The target is a bacterial MerR family transcriptional regulator.

Target sequence: MDGGAVTKTASEKLYYKIGEIAETLNINTSVLRFWETQFDVLSPSKTRTGHRLYSQYDFEQIKEIYRLLYVQKLTIAGARSRISLKKRDKNRAEADPAELLQGLCHELKELRKLL

Starting nanobody, numbered sequentially along its chain: QVQLVESGGGLVQPGGSLRLSCAASGSDLSKKVIGWYRQAPGKQRELVAHIPKLGVEIYADSVKGRFTISRDNAKNTVYLQMNSLKPEDTAVYYCNERKGKITDPYQPLDEDLYSWGQGTQVTVSS

Modelled complex:
């Protein structure tokens, strides 16, 4: 995996280990493990030996959880609710683009018939 | 003894910009979690921006996109660049450093567990 190049910067990694994230945010790893039990969006992959691997997406979710709990001072329940609202807003936007693309394909097919 | 000194506050018109500085002695800010807080008259002190480690900046919703926290390790100084200022940003701004790791998954450490500066006044008024 890391031949002779040794460690890469965080911006080049596909995955982060729990300790790297914990040190970056200056929190105990037990805090991250607890958040996994409390927040559905935080679902890191695990190796065969059970070690957690966090994607960039997972890290962004951890930073948002940190912000909601420690910067905005929400409760766990309040943070879950805030994250849930963001997810619904994103899902609405995605559904609209898919329908629009399908409609555009139909319109192009109709135009081709007139030629 | 840790001493934090804020500077760069002042009076500015809405839409203007200010850059706050937090200089430290007795502590190496490159190894600390640094925050900027503000307190308007009659209101609770609120966290504005947080820089736990290099390259990780976290902001309150009220300032996201307008304020930028940064760190200059060579000068042992943390900055808060404040753009597009609004009257609601009027407050005394404080920097602090956190003394330890967060171990409580529910709530942040008590603010009394931080070293604080004296504050610098920012007033946004026409």
């Amino acid at each position: 995996m890391d031949g002779g190049a040794v460690t890469k910067t965080a911006s080049e990694k596909l995955y982060y280990k729990i300790g790297e994230i914990a040190e970056t945010l200056n929190i105990n790893t037990s805090v991250l493990r607890f958040w996994e039990t409390q927040f559905d969006v935080l679902s890191p992959s695990k190796t065969r030996t059970g070690h957690r691997l966090y994607s960039q997406y997972d890290f962004e979710q951890i930073k948002e959880i940190y912000r909601l709990l420690y910067v905005q001072k929400l409760t766990i329940a309040g943070a879950r609710s805030r994250i849930s609202l963001k997810k619904r807003d994103k899902n609405r936007a995605e559904a609209d683009p898919a329908e629009l693309l399908q409609g555009l394909c139909h319109e192009l097919k109709e135009l081709r018939k007139l030629l | 003894q840790v001493q934090l000194v804020e500077s760069g506050g002042g009076l500015v018109q809405p839409g203007g910009s200010l850059r706050l500085s937090c200089a430290a002695s007795g502590s190496d800010l490159s190894k600390k979690v640094i925050g900027w807080y503000r307190q308007a008259p009659g209101k609770q002190r609120e966290l504005v921006a947080h820089i736990p480690k290099l390259g990780v900046e976290i902001y309150a919703d009220s300032v996201k996109g307008r304020f930028t926290i940064s760190r200059d390790n060579a000068k042992n100084t943390v900055y808060l660049q404040m753009n597009s200022l609004k009257p609601e940003d009027t407050a005394v701004y404080y920097c602090n450093e956190r003394k330890g790791k967060i171990t409580d998954p529910y709530q942040p450490l008590d603010e009394d567990l931080y070293s604080w500066g004296q504050g610098t006044q920012v007033t946004v008024s026409s």

All structures and binding outcomes here are computed predictions, and none has been measured.

Q: With the starting nanobody as the reference, what does Y106G/P108T in CDR3 do?

A: Predicted binding is about the same, and the reference stays. Tyr106 rests against target Phe34 and Ile76, while Pro108 grazes target Leu69, Tyr70 and Lys73. Neither replacement keeps a steady contact. The binder also trades a backbone hydrogen bond to target Asn26 for one to Tyr70. The aromatic ring appears dispensable here.

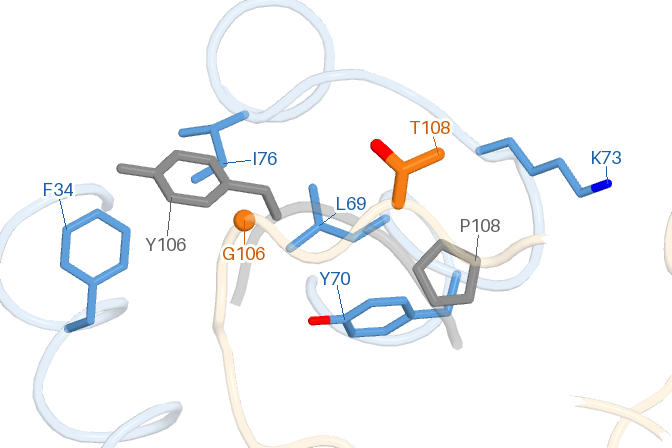
Y106G/P108T near target Phe34, Tyr70 and Ile76, with old side chains gray, new ones orange and target residues blue. Each close-up shows one of several predicted models, with close polar atoms joined by dashes; only those that persist from model to model count as bonds in the text.

Q: What happens with T103L in CDR3?

A: The predicted effect is negative. Thr103 only brushes target Asn28 and Val31, yet the leucine variant cannot be placed reliably on the target. A larger, nonpolar side chain may fit poorly here.

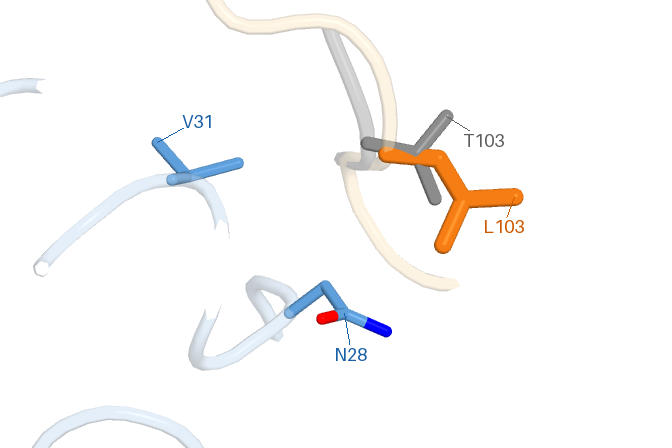
T103L beside target Asn28 and Val31.

Q: How does P105G, in the same loop, fare?

A: It is about level with the reference and is not kept. Pro105 lies against target Val31 and Phe34, whereas glycine makes a backbone hydrogen bond to target Trp35. Binder Lys101 also gains a salt bridge to target Glu23, so new polar contacts may offset the lost packing.

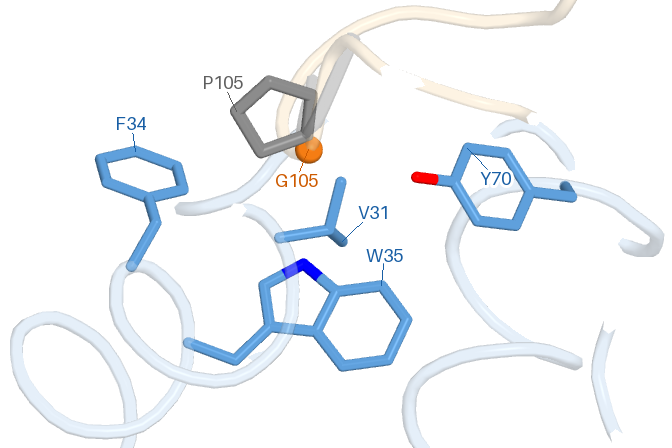
P105G with target Val31, Phe34 and Trp35.

Q: What about K53Y/Y59R/P105T, spanning CDR2 and CDR3?

A: Predicted binding is weaker, with no dependable model of the complex. Tyrosine cannot replace the salt bridge from Lys53 to target Glu23, Arg59 may bring positive charge near target Arg67, and threonine replaces the proline ring beside target Phe34. Any of these could contribute.

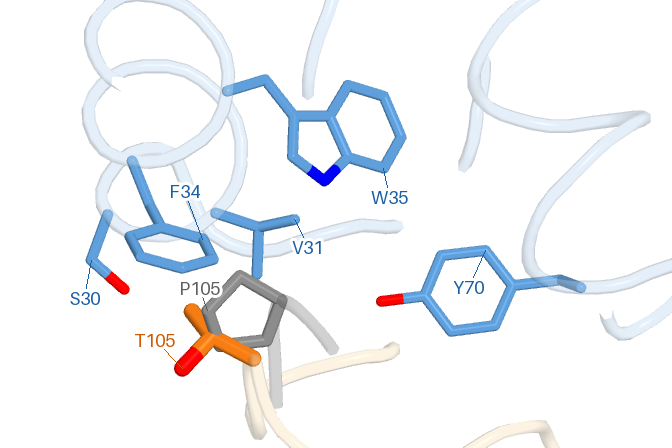
P105T among target Val31, Phe34 and Trp35.

Q: What does P52D do in CDR2?

A: This variant is inferior by the score. Pro52 sits against target Leu25, and with aspartate the binder's placement becomes uncertain. Burying a charge beside a hydrophobic side chain is probably costly, and proline may also help shape the loop.

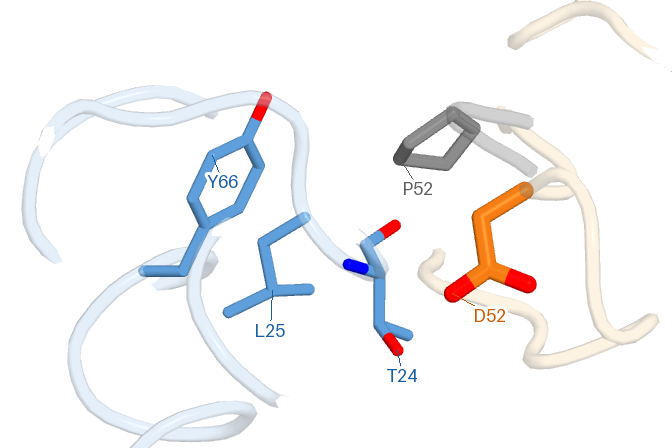
P52D near target Thr24, Leu25 and Tyr66.

Q: How do three tyrosines, K53Y/V56Y in CDR2 and Q107Y in CDR3, affect the design?

A: Their predicted effect is negative, and no convincing bound arrangement emerges. The charge that pairs with target Glu23 is again removed. Bulky rings also replace Val56, which touches target Thr24 and Lys63, and Gln107, which skims target Tyr70. Both variants containing K53Y are inferior, but neither isolates it.

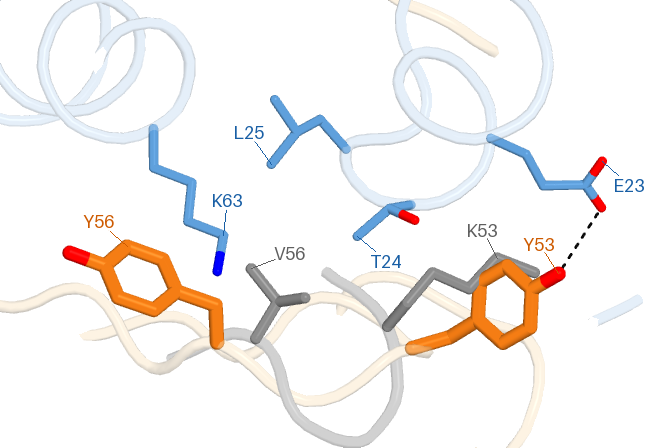
K53Y/V56Y with target Glu23, Thr24 and Lys63.

Q: What follows from changing an isoleucine in each of those loops with I58R/I102V?

A: Binding is predicted to weaken, and the binder's position is unresolved. Ile58 lies against target Tyr66 and Arg67, where another arginine could be repelled. Ile102 contacts target Ile27, Tyr66 and Tyr70, a space that the shorter valine may fill less well. The two effects cannot be separated.

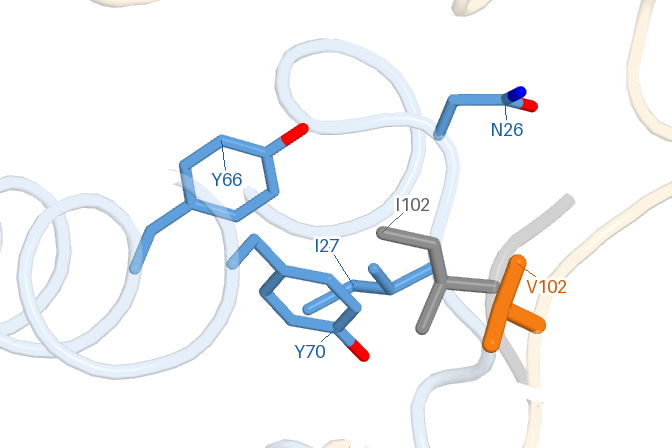
I102V beside target Ile27, Tyr66 and Tyr70.

Q: How does H50N/P52R/I58L, entirely within CDR2, compare?

A: It is inferior by the score and gives no trustworthy pose. The His50 ring, which touches and hydrogen-bonds to target Tyr66, is gone, and a long, charged arginine replaces the proline beside target Leu25. I58L is chemically the mildest change, but its share is unknown.

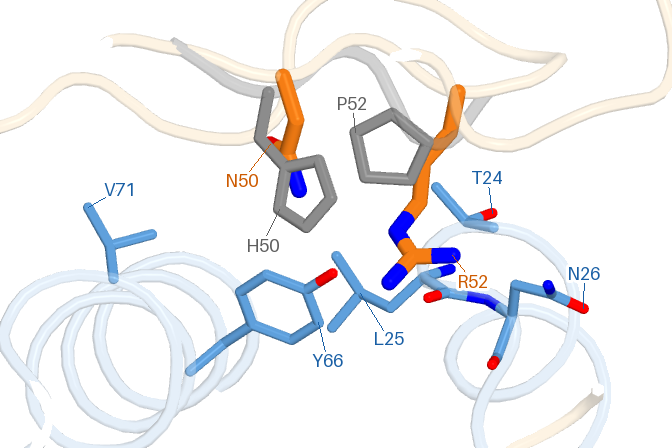
H50N/P52R overlaid on the reference pose, near target Leu25, Tyr66 and Val71.

Q: And I58N on its own?

A: Predicted binding is weaker, and the complex cannot be modelled with confidence. The small, polar asparagine probably cannot reproduce isoleucine's packing against target Tyr66 and Arg67, which suggests that binder position 58 prefers a hydrophobic side chain.

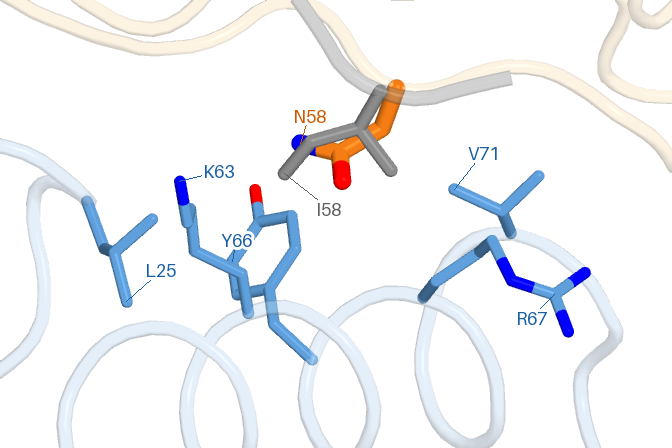
I58N near target Lys63, Tyr66 and Arg67.

Q: How does Y59Q/P105I/P108W, with one mutation in CDR2 and two in CDR3, turn out?

A: The predicted effect is negative, and it is unclear where the variant sits on the target. Glutamine replaces Tyr59, which lightly touches target Arg67 and Val71. Larger side chains replace Pro105, against target Val31 and Phe34, and Pro108, at the edge of target Leu69, Tyr70 and Lys73. Losing both prolines while adding bulk may reshape CDR3, but no single mutation can be blamed.

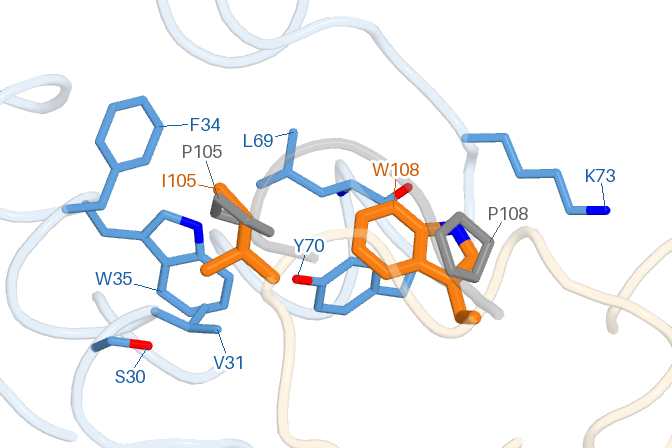
P105I/P108W overlaid on the reference pose, near target Val31, Phe34, Tyr70 and Lys73.

Q: What does I58L/D104S, in CDR2 and CDR3, bring?

A: Predicted binding is much stronger, and this variant becomes the reference. Leu58 still lies against target Tyr66 and Arg67, and Ser104 keeps the backbone hydrogen bond to target Tyr70. Nearby, binder His50 gains packing with target Val71, Pro52 with target Tyr66, and Tyr59 forms a backbone hydrogen bond to target Arg67, although Val56 loosens from target Thr24. Leucine may seat CDR2 better, or removing aspartate's charge may suit CDR3. Neither mutation can take the credit alone.

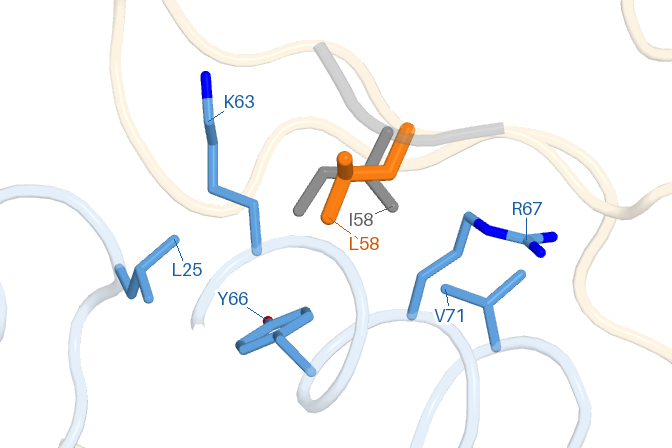
I58L with target Tyr66, Arg67 and Val71.

Q: What does the conservative CDR3 mutation D110E do?

A: Its predicted effect is positive, and it joins the reference. Neither aspartate nor the longer glutamate holds a steady contact with the target, so the contacts do not explain the gain.

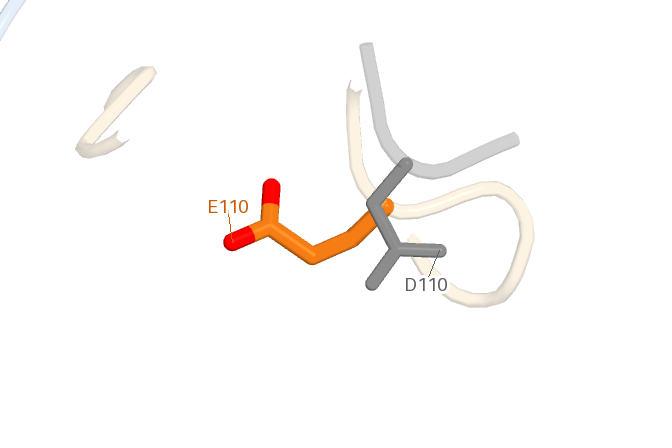
D110E, with no target residue close enough to draw.

Q: What comes of V33L/V56I/K99R, one mutation in each CDR?

A: The variant is superior by the score, and all three mutations carry forward. Ile56 settles against target Thr24 and Lys63, which valine only grazed in the reference. Leu33 keeps valine's contact with target Asn26, and position 99 has no steady partner before or after. Binder Leu58 gains target Lys63, while Pro52 loses target Tyr66 and Pro105 loses target Val31. Fuller packing at 56 is a plausible but unisolated cause.

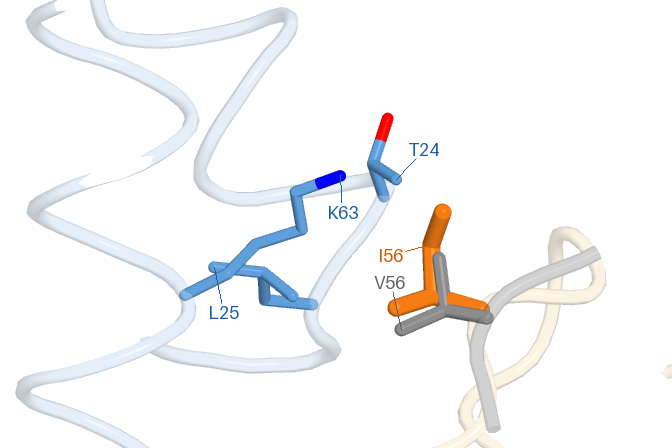
V56I beside target Thr24, Leu25 and Lys63.

Q: What is the effect of E57T in CDR2?

A: Predicted binding is essentially unchanged, so the reference keeps Glu57. Neither side chain engages the target steadily, which may be why removing the charge matters little.

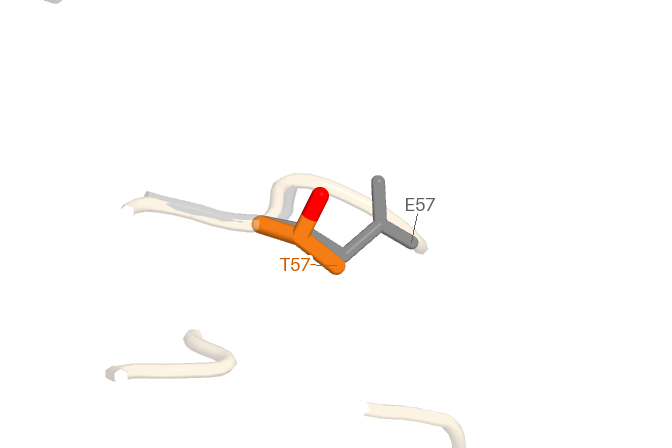
E57T, with no target residue near enough to show.

Q: How does the design respond to T103G in CDR3?

A: Predicted binding is weaker, and Thr103 stays. Threonine now rests against target Asn28, whereas glycine only skims target Asn28, Ser30 and Val31. Added packing elsewhere, on target Val71 and Val31, does not compensate. Since leucine is also inferior here, threonine's modest, branched shape may both fit the site and steady the loop.

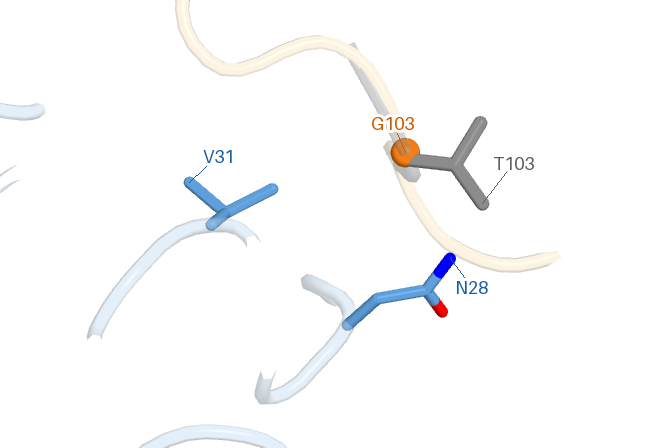
T103G near target Asn28 and Val31.

The best design carries V33L/V56I/I58L/K99R/D104S/D110E, and its predicted binding is much stronger than that of the starting nanobody.

Final sequence: QVQLVESGGGLVQPGGSLRLSCAASGSDLSKKLIGWYRQAPGKQRELVAHIPKLGIELYADSVKGRFTISRDNAKNTVYLQMNSLKPEDTAVYYCNERRGKITSPYQPLEEDLYSWGQGTQVTVSS

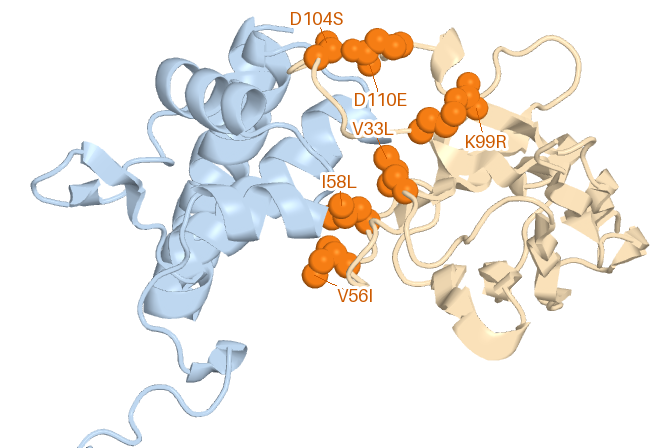
The final complex, with the target pale blue, the binder pale orange and side chains that differ from the start as orange spheres.

Q: What does this target want from a binder?

A: The predictions favor medium-sized hydrophobic side chains in CDR2: Leu58 against target Lys63, Tyr66 and Arg67, Ile56 against target Thr24 and Lys63, and Pro52 against target Leu25. Around them, His50 hydrogen-bonds to target Tyr66, binder Lys53 and Lys101 pair with target Glu23, and framework Asp61 pairs with target Arg67 and Arg82.

In CDR3, the favored design keeps Ile102 against target Ile27 and Tyr70, with its backbone hydrogen-bonded to target Asn26 and Asn28. It has threonine at 103, serine at 104 and, for unexplained reasons, glutamate at 110. The predictions argue against aspartate at 52, asparagine at 58, and leucine or glycine at 103. Combined mutations also suggest, less firmly, avoiding arginine at 52 or 58 and tyrosine at 53.